The target was the nickel uptake substrate-specific transmembrane region from Calycomorphotria hydatis.

Target sequence: MILAHSIVCLSAISGCSQQETFLVVPVSGKVLLDGKPLSNMTVYFNPKEFVEEDSVVAGWPSSGTTDEEGKYVLMVARKGGGRGAMPGTHRVTITDNTVDVDKPSRVPERQLQGLEFVVPPDGTESADFFLTSKK

Starting nanobody, numbered sequentially along its chain: EVQLVESGGGLVQAGGSLRLSCAASGRTSYIFRMGWFRQAPGKERTFVARIEVFDGNTYYADSVKGRFTISRDNAKNTVYLQMNSLKPEDTAIYYCAAWSWGRDGDTYTYWGQGTQVTVSS

Predicted starting complex, target first:
């Protein structure tokens, strides 16, 4: 469980970084296609219930990109963001980074519809998505 | 809502260069991805390049790798496409796109109106 606060000013060469103002917990997992690791997939966790009031942000999305073993680790999806994601229910968006003009997604679009994940209070290493190439 | 305005298109000879810009305004704090697509006459709109806002990772269509570079200025909410070694095949309307988080957890895609790039032989 990681609580983040404070602004740290670096040397005169670069600007300041800002720590998270909301609770995050470690989250990692895998993306598999037909039981095999699926690399180069960017996974976004967008919290379903956060409040934006004036200049206060109650939470923020997190993301990670899968490696050659299909594994990803979430980081808060903004510059200088810390490792983890907020607890609770998230809508999950997965993007196949290999898509091109004559290279359709390796994953049928319907497999990516309506994905959700509930991040436990202490985090998880098992935020796994088991996808299939069937239509 | 997010509004996108492209600029920098024009006519250029083969082998030349152009730099496109796309300025985002409105609800820009939740933009997490920006990119460029293009549409040649009579063809479908196709991916060119995109950039992930928070980590700066970039992705390119095979047809433009090594020639085009996407970059972003965080302070201005502006994305750029540097296009070098232009070929007649690059002639198209270039569209800026932005992907943004909604307050409900959904993802929304916004498009600019496009800027014409014409590459003559």
């Amino acid at each position: 469980m990681i609580l983040a606060h404070s602004i740290v000013c670096l040397s005169a060469i670069s600007g300041c970084s800002q720590q998270e103002t909301f609770l995050v917990v470690p989250v990692s997992g895998k993306v598999l296609l037909d039981g095999k690791p699926l690399s180069n997939m960017t996974v976004y966790f967008n919290p379903k219930e956060f409040v934006e009031e004036d200049s206060v942000v109650a939470g923020w999305p997190s993301s990670g990109t899968t490696d050659e073993e299909g594994k990803y680790v979430l980081m808060v999806a903004r510059k200088g963001g810390g490792r983890g994601a907020m607890p609770g229910t998230h809508r999950v968006t997965i993007t196949d980074n290999t898509v091109d003009v004559d290279k359709p997604s390796r994953v049928p679009e319907r497999q990516l519809q309506g994905l959700e994940f509930v991040v436990p209070p202490d985090g998880t290493e098992s935020a796994d998505f088991f996808l299939t190439s069937k239509k | 809502e997010v509004q996108l305005v492209e600029s920098g298109g024009g006519l250029v000879q083969a082998g030349g260069s152009l730099r496109l810009s796309c300025a985002a305004s409105g609800r820009t704090s939740y933009i997490f991805r920006m990119g460029w697509f293009r549409q040649a006459p009579g063809k479908e709109r196709t991916f060119v390049a995109r950039i992930e806002v928070f980590d700066g990772n970039t992705y390119y269509a095979d047809s433009v790798k090594g020639r085009f570079t996407i970059s972003r200025d965080n302070a201005k909410n502006t994305v750029y496409l540097q296009m070098n070694s232009l070929k007649p095949e690059d002639t198209a309307i270039y569209y800026c796109a932005a992907w943004s988080w909604g307050r409900d957890g959904d993802t929304y895609t916004y498009w600019g109106q496009g800027t014409q790039v014409t590459v003559s032989s």

Binding was never measured; every structure and outcome here was computed by structure prediction.

## Mutant 1: Y30→R, W101→F, D104→N

The first mutant combined Y30→R in CDR1 with W101→F and D104→N in CDR3, and predicted affinity rose sharply. R30 stayed against target W60, but gave up the tyrosine's contact with target F50 and traded a hydrogen bond to target E52 for packing. F101 covered the same target residues as the larger tryptophan: Y44, N46 and P61. N104 only grazed the target, while nearby binder D106 gained a backbone hydrogen bond to target N46. No single change could take the credit, and all three entered the template, the running best on which each new mutant was built.

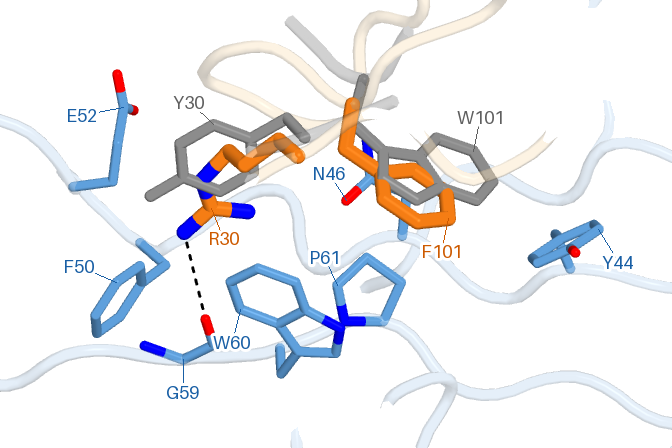
W101→F and Y30→R near target Y44, N46, W60 and P61, with old side chains gray, new ones orange and target residues blue. Dashes in these pictures mark polar contacts in a single prediction; the discussion ignores those that don't recur across predictions.

## Mutant 2: F54→V

With F54→V in CDR2, the modelled interface deteriorated badly. Valine still lay against target A77 and R78, as phenylalanine had, so the contact partners alone did not explain the loss. Perhaps a short, branched side chain covered that loop less fully than a ring. The template kept F54.

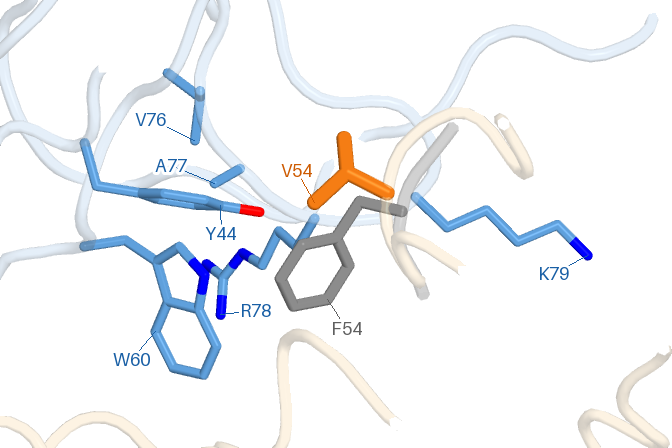
F54→V beside target A77 and R78.

## Mutant 3: D55→F

One position along, D55→F increased predicted affinity. The aspartate had made no lasting contact, whereas phenylalanine settled against target M75 and A77. Both have nonpolar side chains, so the gain plausibly came from burying a hydrophobic patch that a carboxylate could not use. F55 was carried forward.

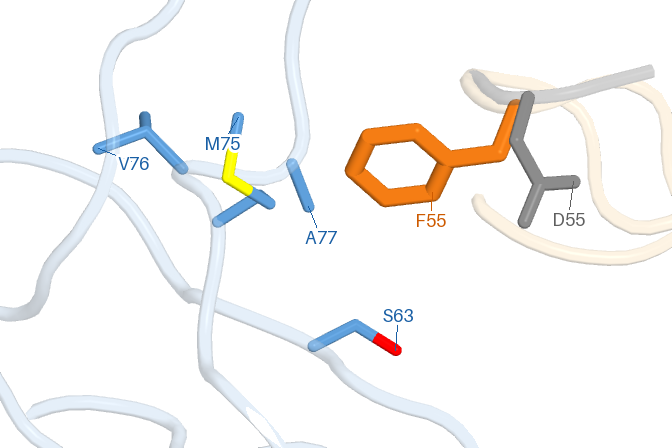
D55→F with target M75, V76 and A77.

## Mutant 4: D106→R

Reversing a charge in CDR3 with D106→R made predicted affinity fall steeply. The aspartate had formed a salt bridge with target R91 and a backbone hydrogen bond to target N46. Arginine lost both and brought its own positive charge close to R91, probably turning attraction into repulsion. D106 stayed.

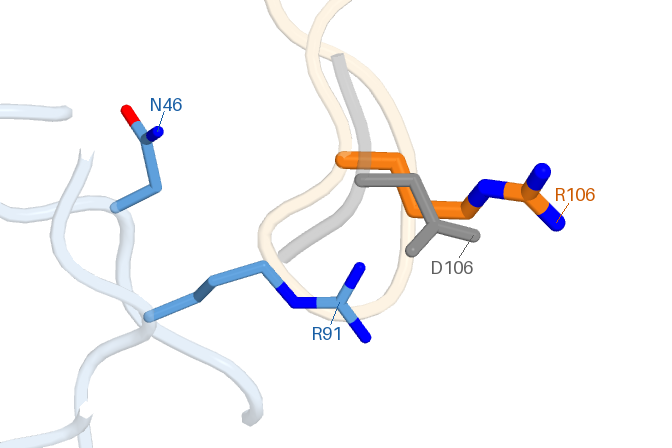
D106→R near target N46 and R91.

## Mutant 5: F32→Y, G102→D, N104→F

Next came F32→Y in CDR1 with G102→D and N104→F in CDR3, and predicted affinity decreased. Y32 preserved the packing against target Y44, and D102 found no consistent partner. F104 reached target E49, and binder F54 picked up target W60, but binder D106 lost its backbone hydrogen bond to target N46. That loss may have outweighed the added packing, though the responsible change could not be isolated. None was kept.

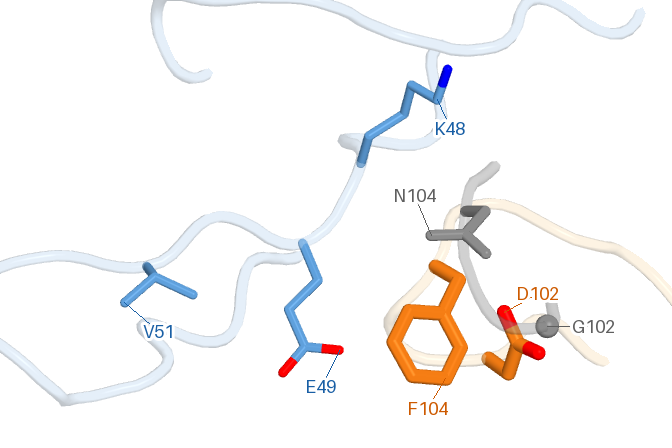
N104→F and G102→D alongside target K48, E49 and V51.

## Mutant 6: R103→K

The modelled interface deteriorated with R103→K in CDR3. Arginine had only brushed target V51, and lysine, with the same charge, made no persistent contact. So small a difference offered no clear explanation. The template retained R103.

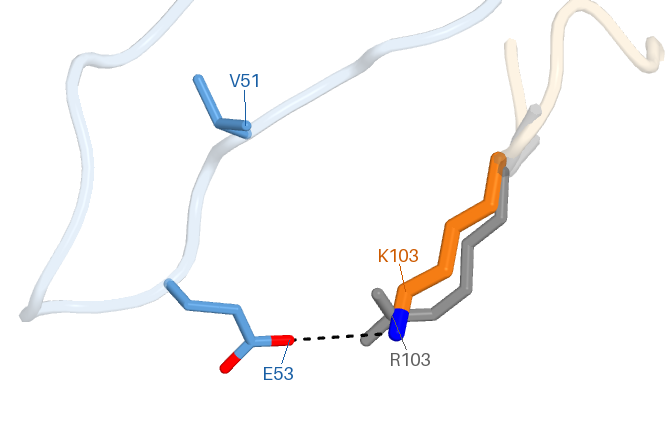
R103→K near target V51 and E53.

## Mutant 7: F101→N

F101→N, also in CDR3, brought a large decrease in predicted affinity. The phenyl ring had rested on target Y44, N46 and P61; with asparagine, the binder could not be placed reliably at all. A small polar amide presumably could not replace a broad face lying against tyrosine and proline rings. The change was discarded.

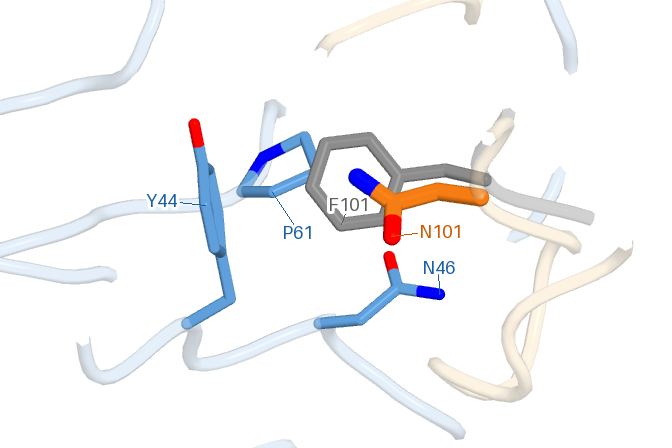
F101→N laid onto the template's pose, with target Y44, N46 and P61.

## Mutant 8: T107→S

Predicted affinity was essentially unchanged by T107→S. This CDR3 threonine had only skimmed target T93, and serine made no regular contact, which suggested that the missing methyl group had contributed little. The template remained as it was.

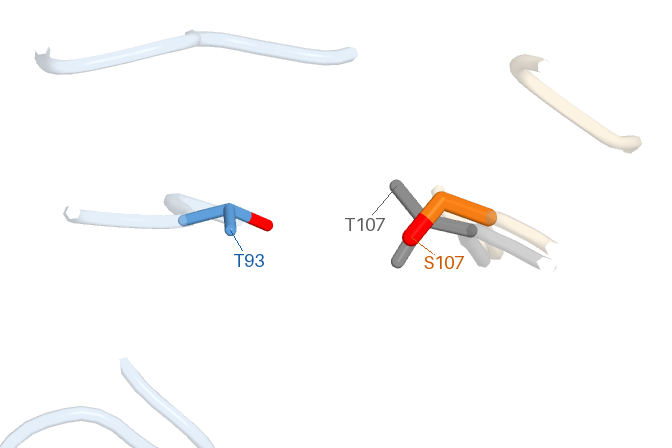
T107→S next to target T93.

## Mutant 9: G105→K

When G105→K added a long side chain to CDR3, predicted affinity fell markedly. The glycine's backbone had hydrogen-bonded to target N46, whereas lysine merely grazed target R91. Neighbouring binder D106 also lost both its bond to N46 and its salt bridge with R91. Glycine probably allowed a close approach or a loop shape that lysine could not, and it was retained.

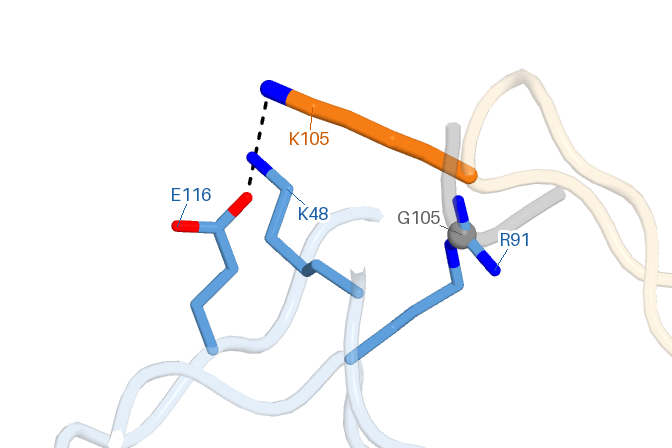
G105→K with target K48, R91 and E116, the old binder laid onto the new pose.

## Mutant 10: F101→Q

With F101→Q, the modelled interface deteriorated severely. As with asparagine, no trustworthy binding pose emerged to replace the ring's packing on target Y44, N46 and P61. A longer amide was no remedy, which pointed to a need for nonpolar surface beyond simple reach. F101 stayed.

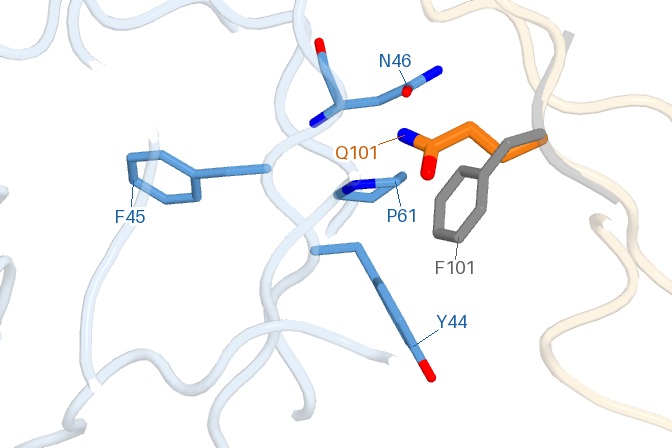
F101→Q laid onto the template's pose, among target Y44, N46 and P61.

## Mutant 11: F101→Y

F101→Y added just a hydroxyl group, and predicted affinity decreased sharply. Tyrosine still met target N46 and P61 but no longer packed against target Y44, which gained a hydrogen bond from binder R33. Aromatic character was evidently not enough. Since the bulkier tryptophan had reached all three residues, the hydroxyl's position and polarity seemed likelier causes than overall size. The template again kept phenylalanine.

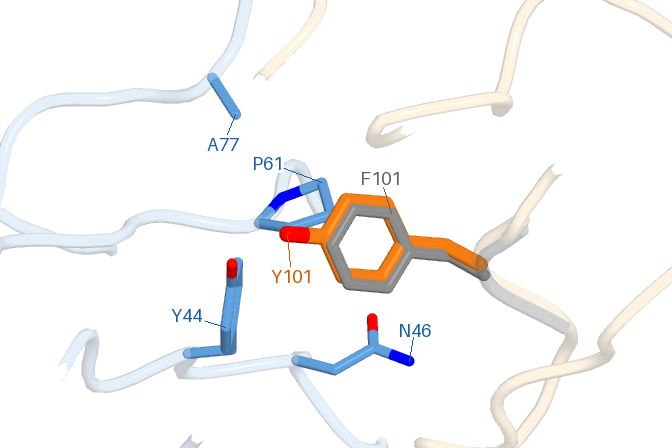
F101→Y with target Y44, N46, P61 and A77.

## Mutant 12: F32→G

Predicted affinity fell when F32→G removed a ring from CDR1. Packing against target Y44 gave way to a backbone hydrogen bond. Binder R30 also bonded to the backbone of target G59, and the backbone of binder G102 to target N46. However, binder G105 lost its bond to N46, and binder D106 its salt bridge with target R91. The ring may therefore have helped to seat CDR3 as well, and it remained in the template.

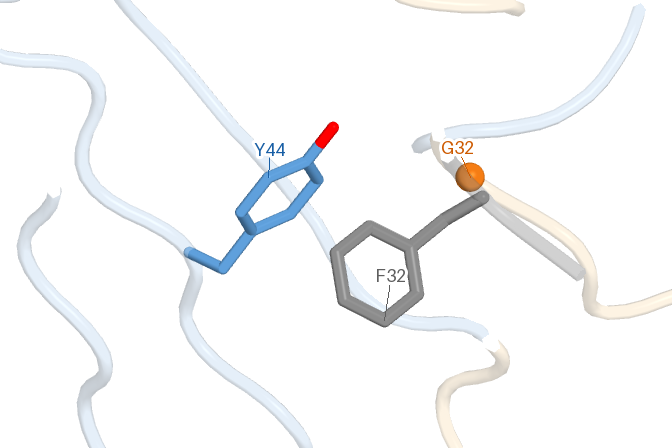
F32→G beside target Y44.

## Mutant 13: D106→Y

Back in CDR3, D106→Y decreased predicted affinity. Tyrosine kept the backbone hydrogen bond to target N46 and replaced the salt bridge to target R91 with a hydrogen bond and packing. The penalty was milder than with arginine, consistent with R91 preferring a negative partner to a neutral one, and a neutral one to a positive one. Aspartate was kept.

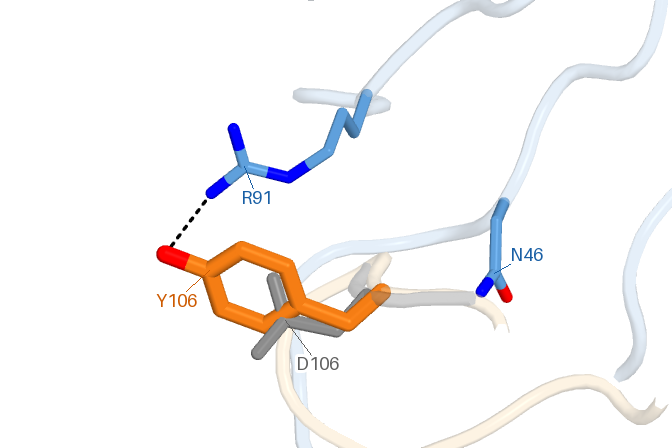
D106→Y with target N46 and R91.

## Mutant 14: E52→D

Shortening a binder CDR2 side chain through E52→D caused a steep fall in predicted affinity. Glutamate had hydrogen-bonded to target Y44, while aspartate made only glancing contact with target T42 and Y44. The charge was the same, so the likely problem was reach: a hydrogen bond can be broken by the loss of one methylene group. The change was not adopted.

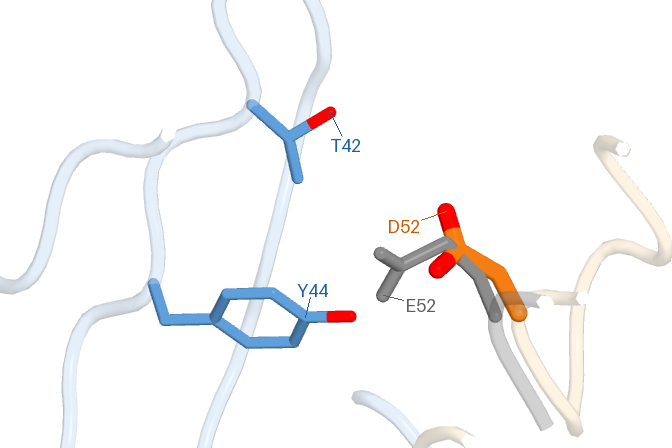
Binder E52→D near target T42 and Y44.

## Mutant 15: R30→I, F32→Y, G102→P

R30→I and F32→Y in CDR1 arrived with G102→P in CDR3, and the modelled interface deteriorated greatly. In the template, these positions had respectively leaned on target W60, packed against target Y44 and brushed target N46. The mutant gave no dependable pose for comparison. Proline might have constrained the CDR3 backbone, but the three effects could not be separated, and all three changes were dropped.

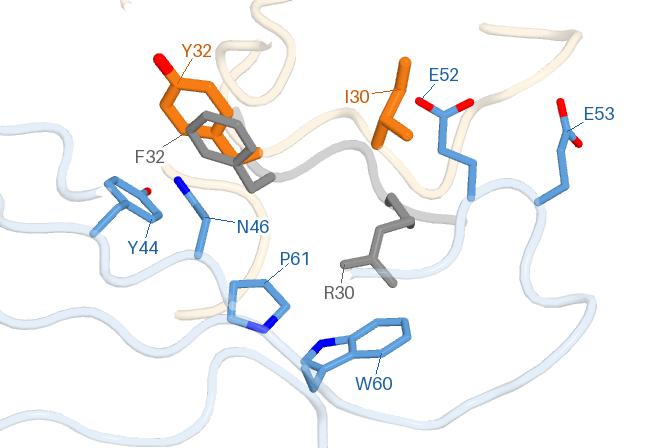
R30→I and F32→Y with target Y44, N46, W60 and P61.

## Mutant 16: R30→L, F55→V, Y59→W

Combining R30→L in CDR1 with F55→V and Y59→W in CDR2 decreased predicted affinity by a wide margin. L30 still lay against target W60, but V55 lost the packing on target M75 and A77. W59 touched target N97 without the tyrosine's hydrogen bond, and the binder shifted on the target. Either lost interaction, or the shift itself, could have mattered. The template was left intact.

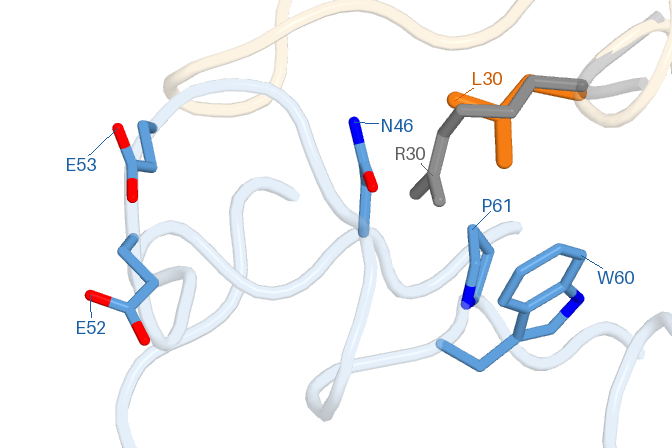
R30→L near target E52, E53 and W60.

## The resulting design

The best design overall was mutant 3, carrying Y30→R, D55→F, W101→F and D104→N. Its interface was confidently modelled, and its predicted affinity stood far above that of the starting nanobody.

Final sequence: EVQLVESGGGLVQAGGSLRLSCAASGRTSRIFRMGWFRQAPGKERTFVARIEVFFGNTYYADSVKGRFTISRDNAKNTVYLQMNSLKPEDTAIYYCAAWSFGRNGDTYTYWGQGTQVTVSS

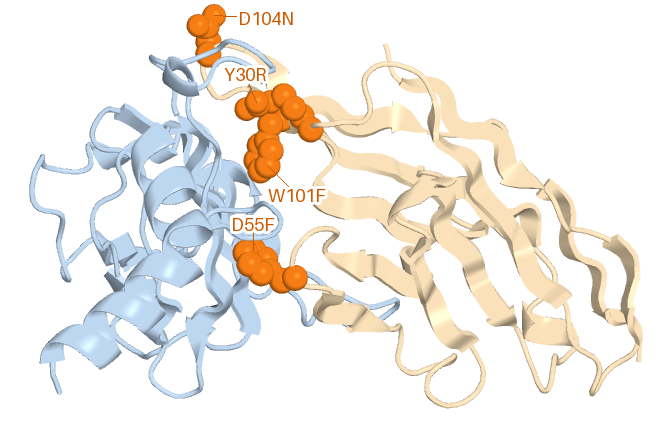
The whole final complex, with the target pale blue, the binder pale orange and the side chains that differ from the start as orange spheres.

The predictions favored a binder that surrounded target Y44 with phenyl rings at 32 and 101 and a glutamate at 52, long enough to hydrogen-bond. They also favored phenylalanines at binder 54 and 55 over target M75, A77 and R78. In CDR3, glycine at 105 and aspartate at 106 supplied backbone bonds to target N46 and a negative charge for target R91.

Binder R30 against target W60 and binder Y59 against target N97 were never varied alone. Binder R33, T46, R50 and D62 engaged the target stretch from T95 to K103, but their preferences went untested.

The predictions argued against polar groups at binder 101, even a hydroxyl; smaller side chains at 32, 52 or 54; lysine at 103 or 105; and loss of the negative charge at 106, above all its reversal.